A nanobody against an archaeal ArsR-type helix-turn-helix protein

The starting design is a nanobody whose three binding loops rest against an archaeal HTH ArsR-type domain-containing protein.

Target: MAIIGSAKKELLEAIGREPSHGYELSERVGISKSSVYDHLGDLFESDLVKFKKRGRRKVYELTDKGEKLLEALE

Starting nanobody: QVQLQESGGGLVQPGGSLRLSCAASGSISRILVNGWYRQAPGKQRELVAAITSNGSTKYADSVKGRFTISRDNAKNTVYLQMNSLKPEDTAVYYCTADLASSDYEYWGQGTQVTVSS

Structure prediction before any mutation:
């Protein structure tokens, strides 16, 4: 079971509740925009999140691996 | 702001090869995904190939085994090696970049590839 920092866990939880843009995650989680984007990059490279386009912007959502990780952390 | 510049397009005979390049410049942070799309006249734009920062690749069925996407992180450049070209590959080819630091996808201006017998 991987150990994940609280900011990344909060981001995974927020994305799991509702697929989200990086902009809105900063407000929802109370983390600076630059830190959110750094974390999203890390989560993407760990295959815990993916993104699709909605209109002209990326919308992040959990991968199957990300969903399983959150379930394991409960 | 990021700018993408494609190069390497041109006219080639069926069975020939071309190598497309896409150089990124400007305020470049971590690029999560680079892509190549193409659009032929009267057709919808379609994904040709994509590569992630982890090196994972994806190809359209119509180009598998003939095209190879690669990237050089040090140069912020992505390549599309196109072999065994067919007239149906004729299109404008666009490169894309999805940066970690942006919600928006960046697109190049496109480069024409024409495969003519």
């Amino acid at each position: 079971m991987a150990i994940i920092g609280s900011a990344k866990k909060e981001l995974l939880e927020a994305i799991g509740r509702e697929p989200s843009h990086g902009y809105e995650l900063s407000e929802r989680v109370g983390i600076s925009k630059s830190s959110v984007y750094d974390h999203l990059g890390d989560l993407f490279e760990s295959d815990l999140v993916k993104f699709k386009k909605r209109g002209r912007r990326k919308v992040y959502e959990l991968t199957d691996k990300g969903e399983k990780l959150l379930e394991a952390l409960e | 702001q990021v700018q993408l510049q494609e190069s390497g397009g041109g006219l080639v005979q069926p069975g020939g090869s071309l190598r497309l390049s896409c150089a990124a410049s400007g305020s470049i942070s971590r690029i999560l995904v680079n892509g190549w799309y193409r659009q032929a006249p009267g057709k919808q734009r379609e994904l040709v190939a994509a590569i992630t920062s982890n090196g994972s690749t994806k190809y359209a069925d119509s180009v598998k085994g003939r095209f190879t996407i690669s990237r050089d992180n040090a140069k912020n450049t992505v390549y599309l090696q196109m072999n065994s070209l067919k007239p149906e590959d004729t299109a404008v080819y666009y490169c894309t970049a999805d940066l970690a630091s942006s919600d928006y996808e960046y697109w190049g201006q496109g480069t024409q590839v024409t495969v003519s017998s």

CDR1 and CDR2 sit on the target helix carrying Asp38, Asp42, Phe44 and Glu45, with CDR1 also reaching target Phe51. CDR3 runs along the target's basic stretch from Lys53 to Lys58 and reaches its Gly22, Tyr23 and Tyr37. Numbering is sequential along each chain, not by an antibody scheme, and every substitution is in the binder. All structures and binding outcomes here come from computation, not measurement.

Trial 1. Imagine changing only glutamate 105 to aspartate. How does affinity compare with the start?

Prediction: Higher. This CDR3 residue keeps its salt bridge to target Lys53 and adds a salt bridge and backbone hydrogen bonds to target Arg56. The shorter acid seems to fit closer against this basic patch. The variant becomes the current lead.

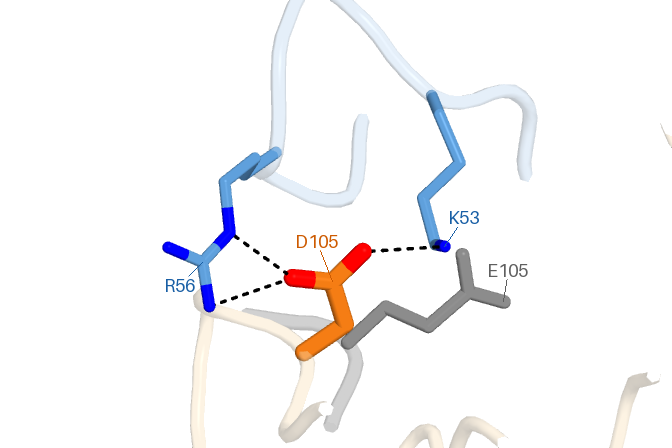
Glutamate 105 to aspartate beside target Lys53 and Arg56, with the old side chain gray, the new orange and target residues blue. In every panel, a dashed line is a polar contact in that particular model; the text goes by what most predictions agree on, which may be fewer bonds.

Trial 2. What change in affinity follows from threonine 52 to leucine?

Prediction: It holds about steady. Both residues pack against target Phe44, though the neighbouring CDR2 residues Ser53 and Asn54 lose hydrogen bonds to target Glu45. The substitution is not kept.

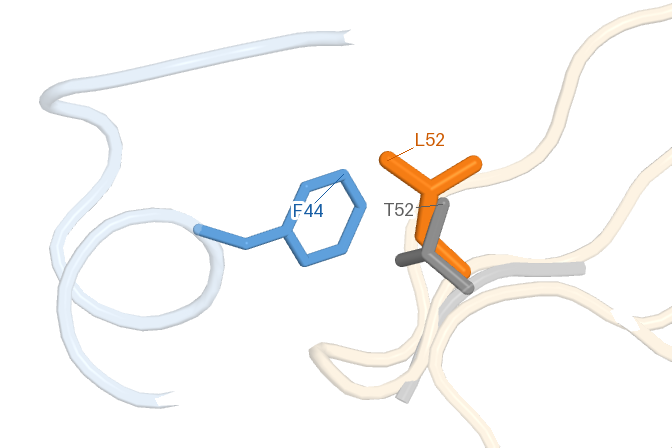
Threonine 52 to leucine beside target Phe44.

Trial 3. Is serine 102 to glutamate favourable for binding?

Prediction: Roughly neutral. Either residue bonds to target Lys58 through its backbone, and the added charge finds no partner. The current lead stays.

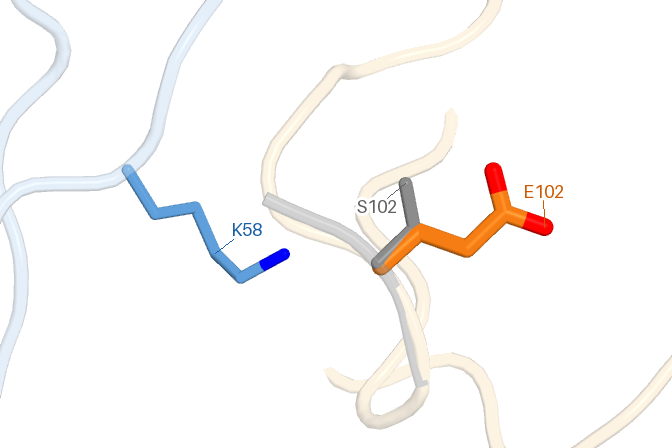
Serine 102 to glutamate beside target Lys58.

Trial 4. Which way does affinity move with leucine 32 to phenylalanine, leucine 99 to asparagine and serine 101 to valine?

Prediction: Sharply downward, with no reliable bound arrangement. In the current lead, Leu32 nestles against target Gly41, Phe44 and Phe51, Leu99's backbone bonds to target Lys58, and Ser101 grazes target Tyr37. A ring at 32 might crowd that site, but no single substitution can be blamed. All are dropped.

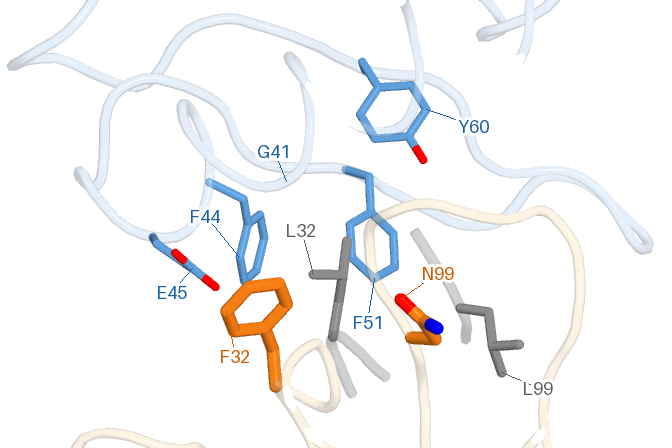
Leucine 32 to phenylalanine and leucine 99 to asparagine, with target Gly41, Phe44, Glu45, Phe51 and Tyr60.

Trial 5. Suppose the only difference is serine 101 to phenylalanine. How does affinity compare?

Prediction: Lower. Where serine hardly meets the target, the ring lies against target Ser34, Tyr37 and Asp38. However, binder Asp103 loses its hydrogen bonds to the backbone of target Gly22 and Tyr23, so the bulk may displace a more valuable neighbour. Serine stays.

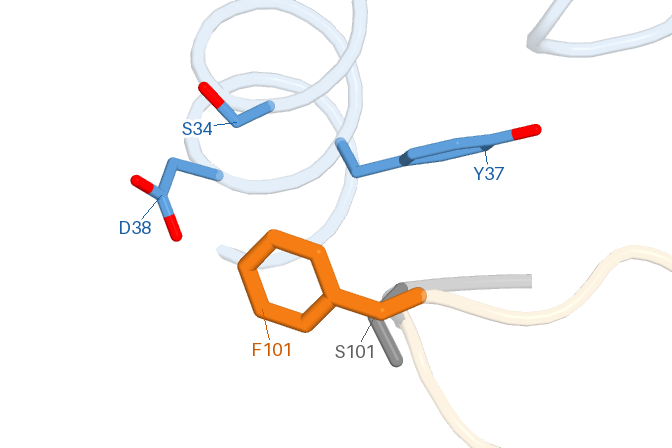
Serine 101 to phenylalanine beside target Ser34, Tyr37 and Asp38.

Trial 6. What happens to affinity with asparagine 54 to threonine, serine 102 to glutamate and tyrosine 104 to leucine?

Prediction: It rises. Thr54 packs against target Glu45 where asparagine bonded to its backbone. Glu102 keeps the backbone bond to target Lys58, and Leu104, like tyrosine, rests on target Arg56 and Arg57. Binder Asp103 also gains contact with that Arg57. The credit belongs to the set, which enters the current lead.

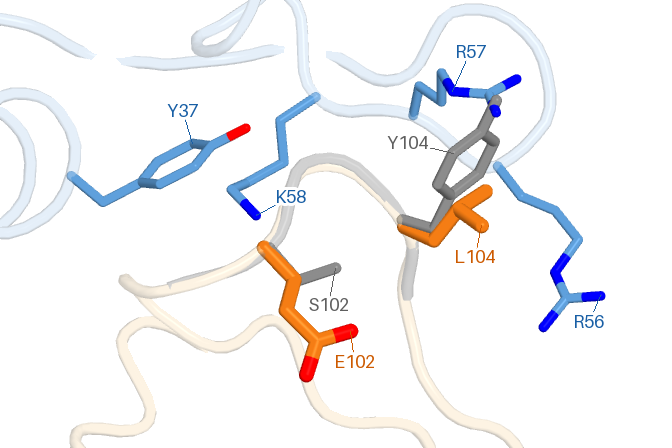
Tyrosine 104 to leucine and serine 102 to glutamate, with target Tyr37, Arg56, Arg57 and Lys58.

Trial 7. Does serine 29 to glycine favour binding?

Prediction: It neither helps nor harms appreciably. Neither residue makes lasting contact from this CDR1 position, and small contact gains at binder Arg30 and Asp103 bring no clear benefit. Serine stays.

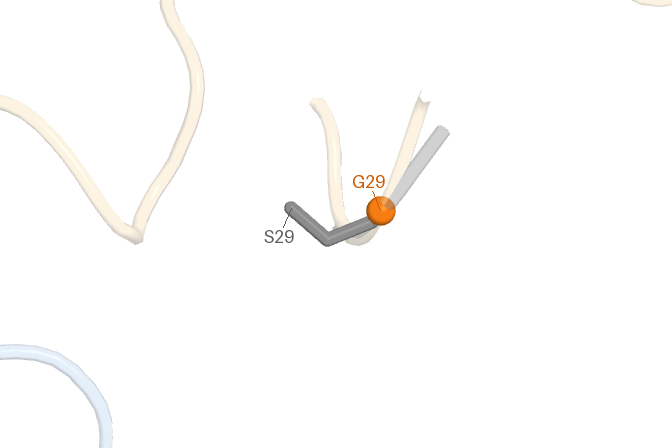
Serine 29 to glycine, with no target residue near enough to draw.

Trial 8. Which direction does affinity take with arginine 30 to serine?

Prediction: Steeply downward. Arginine forms salt bridges with target Asp42 and Glu45, bonds to the backbone of target Asp38 and lies over target Gly41. Serine keeps none of this, apparently lacking the reach and charge that this acidic helix calls for. Arginine stays.

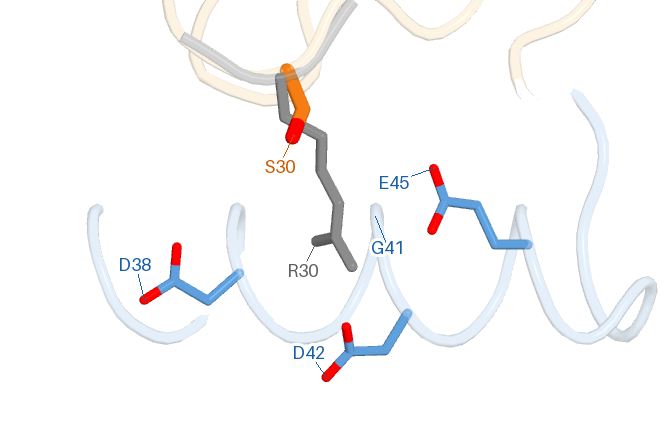
Arginine 30 to serine beside target Asp38, Gly41, Asp42 and Glu45.

Trial 9. Imagine arginine 30 to glycine, aspartate 103 to glycine and aspartate 105 to arginine together. How does affinity compare?

Prediction: Far lower, and the model finds no dependable placement. The glycines remove side chains that bond to the target's acidic helix and its Gly22, Tyr23 and Tyr37, while Arg105 would face target Lys53 and Arg56 with like charge. Any of these could contribute, and none is kept.

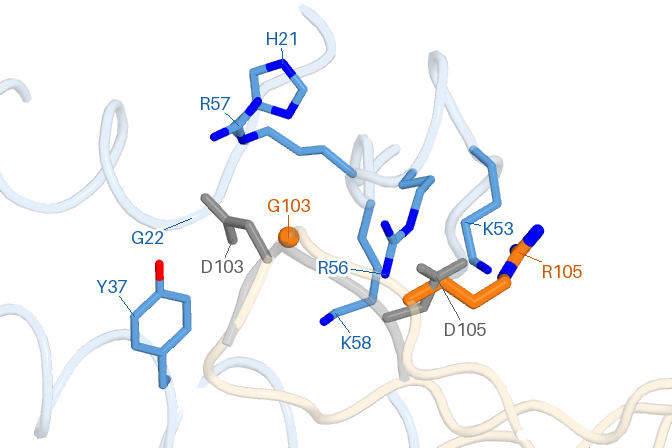
Aspartate 103 to glycine and aspartate 105 to arginine, overlaid on the earlier design's pose, with target His21, Gly22, Tyr37, Lys53, Arg56, Arg57 and Lys58.

Trial 10. How does affinity respond to leucine 104 to phenylalanine?

Prediction: It holds about steady. The ring rests on target Arg56 and Arg57 as leucine does, suggesting that either surface suits their long side chains. Leucine stays.

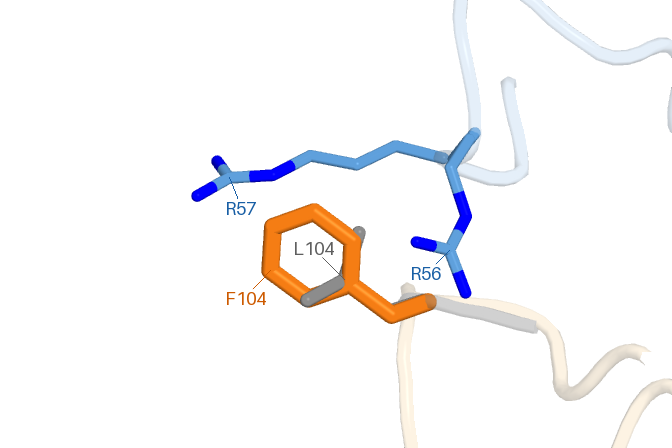
Leucine 104 to phenylalanine beside target Arg56 and Arg57.

Trial 11. Is aspartate 103 to alanine a favourable change?

Prediction: No, strongly unfavourable. Aspartate hydrogen-bonds to target Tyr37 and the backbone of target Gly22 and Tyr23, and pairs backbone to backbone with target Lys58. Alanine only brushes the target, and binder Leu104 and Asp105 lose packing too. The carboxylate probably anchors CDR3, and it stays.

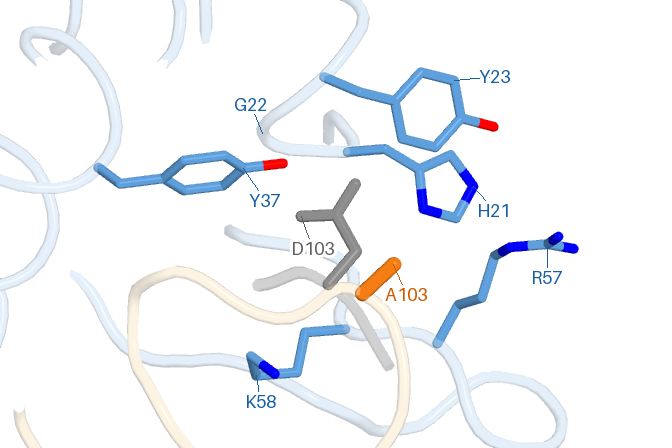
Aspartate 103 to alanine among target His21, Gly22, Tyr23, Tyr37, Arg57 and Lys58.

Trial 12. Which way does affinity go with aspartate 105 to glutamate?

Prediction: Downward. The salt bridge to target Lys53 survives, but every contact with target Arg56 goes. This mirrors trial 1 and suggests that length matters even at equal charge. Aspartate stays.

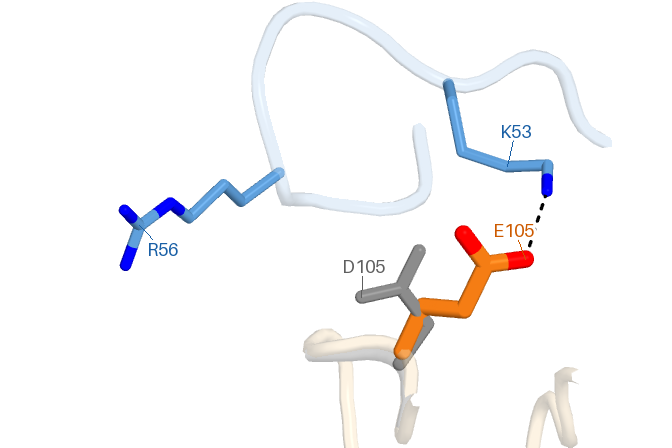
Aspartate 105 to glutamate beside target Lys53 and Arg56.

Trial 13. Picture the current lead with only leucine 104 to tyrosine. How does affinity compare?

Prediction: Roughly unchanged. Tyrosine covers the same target Arg56 and Arg57. This reversal suggests that leucine contributes little to the gain in trial 6, though it remains in place.

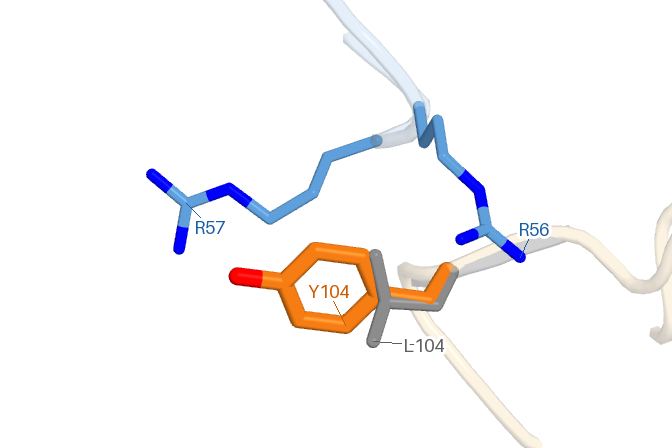
Leucine 104 to tyrosine beside target Arg56 and Arg57.

Trial 14. What change in affinity comes with leucine 104 to isoleucine?

Prediction: Little or none. Isoleucine keeps contact with target Arg56 and lets go of target Arg57, so that second contact seems dispensable. The current lead stays.

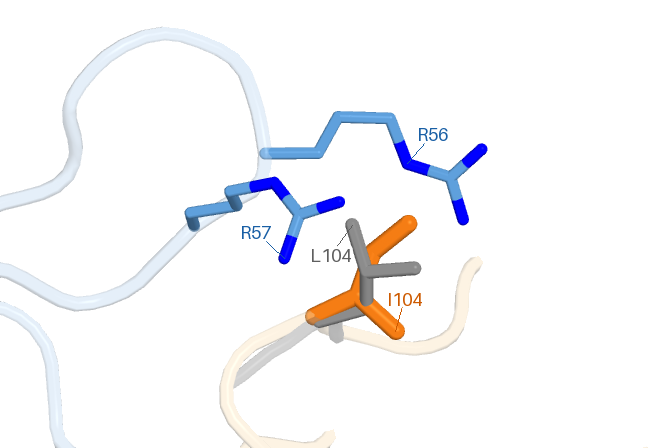
Leucine 104 to isoleucine beside target Arg56 and Arg57.

Trial 15. Would aspartate 105 to asparagine favour binding?

Prediction: No, it is strongly unfavourable. The similarly sized amide still packs against the target and hydrogen-bonds to the backbone of its Arg56, but the salt bridges to target Lys53 and Arg56 vanish. Negative charge appears crucial here, so aspartate stays.

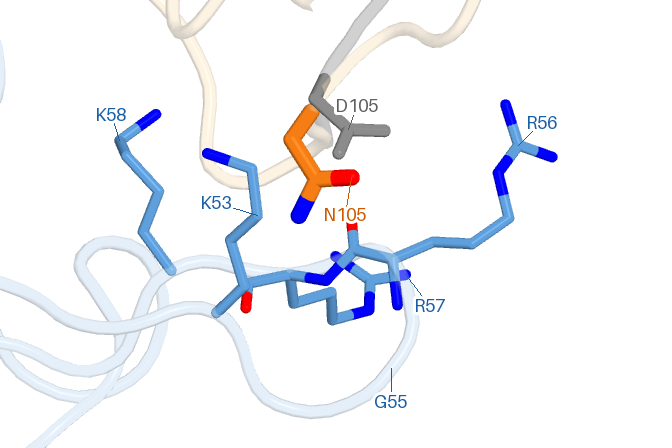
Aspartate 105 to asparagine, with target Lys53, Gly55, Arg56, Arg57 and Lys58.

Trial 16. Where does affinity move with arginine 30 to lysine, serine 101 to arginine and aspartate 103 to glutamate?

Prediction: Downward. Of arginine's partners, Lys30 retains only target Glu45. Arg101 gains a salt bridge to target Asp38. Glu103 still bonds to target Tyr37 but loses the bonds to the backbone of target Gly22, Tyr23 and Lys58. The losses seem to outweigh the new bridge, though the effects cannot be separated. None is kept.

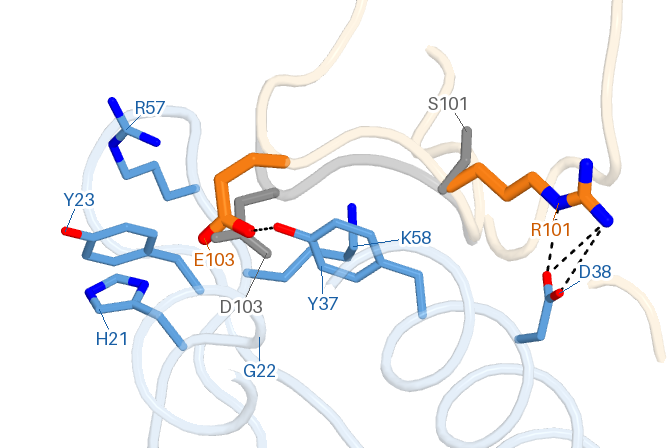
Aspartate 103 to glutamate and serine 101 to arginine, with target His21, Gly22, Tyr23, Tyr37, Asp38, Arg57 and Lys58.

Trial 17. Imagine changing just leucine 99 to proline. How does affinity compare?

Prediction: Higher. The backbone bond to target Lys58 persists, and binder Asp103 gains contact with target His21. The contacts explain little; proline may stiffen CDR3 in a shape that fits. This becomes the current lead.

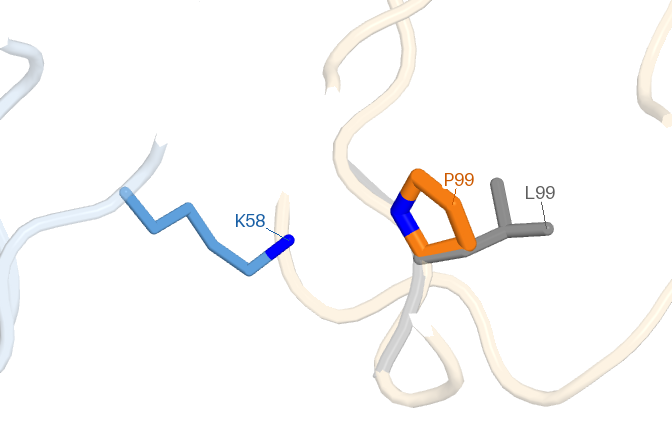
Leucine 99 to proline beside target Lys58.

Trial 18. What does glutamate 102 to aspartate do to affinity?

Prediction: It falls sharply. Asp102 gives up the backbone bond to target Lys58 and instead bonds to target Gly22, Tyr23 and Tyr37, the partners of binder Asp103, which loses its hold on target His21 and Gly22. Unlike serine or glutamate, a second aspartate seems to compete for that site and shift the loop. Glutamate stays.

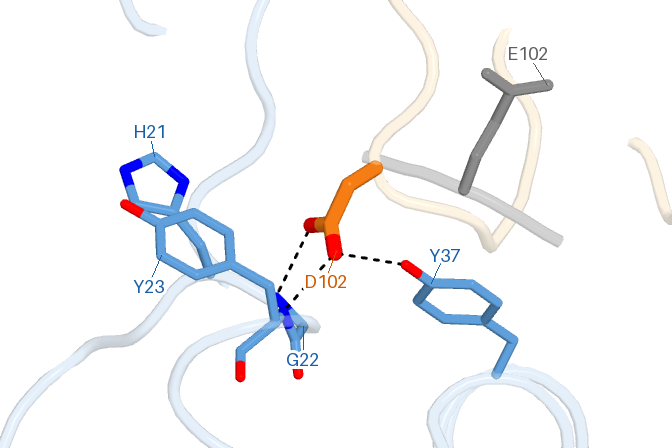
Glutamate 102 to aspartate beside target His21, Gly22, Tyr23 and Tyr37.

The best design overall comes from trial 17 and is predicted to bind far better than the start, with a confidently modelled interface. It carries asparagine 54 to threonine, leucine 99 to proline, serine 102 to glutamate, tyrosine 104 to leucine and glutamate 105 to aspartate.

Final nanobody: QVQLQESGGGLVQPGGSLRLSCAASGSISRILVNGWYRQAPGKQRELVAAITSTGSTKYADSVKGRFTISRDNAKNTVYLQMNSLKPEDTAVYYCTADPASEDLDYWGQGTQVTVSS

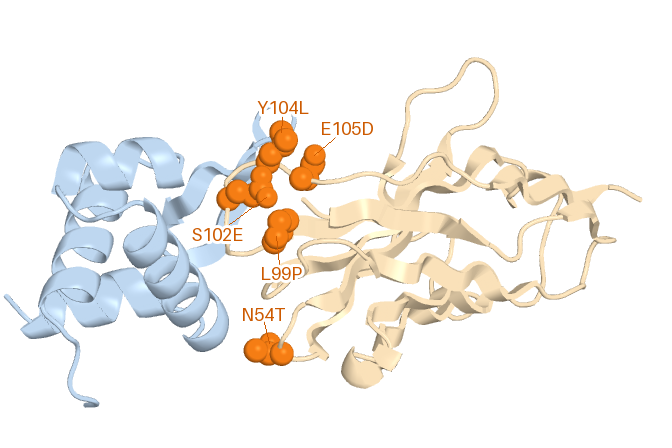
The whole final complex, with the target pale blue, the binder pale orange and side chains that differ from the start as orange spheres.

For this target, the predictions favor three charged anchors on the binder: arginine at 30 for target Asp42 and Glu45, aspartate at 103 for target Gly22, Tyr23 and Tyr37, and aspartate at 105 for target Lys53 and Arg56. They also favor proline at 99. Binder Leu32 and Val33 cover target Phe44 and Phe51 in the final model, though neither is tested alone. Position 104 accepts aliphatic or aromatic side chains, and 102 accepts serine or glutamate. The predictions argue against stripping the side chain at 30 or 103, lengthening or neutralising the acid at 105, a bulky ring at 101, and aspartate at 102, where new contacts appear to come at an anchor's expense.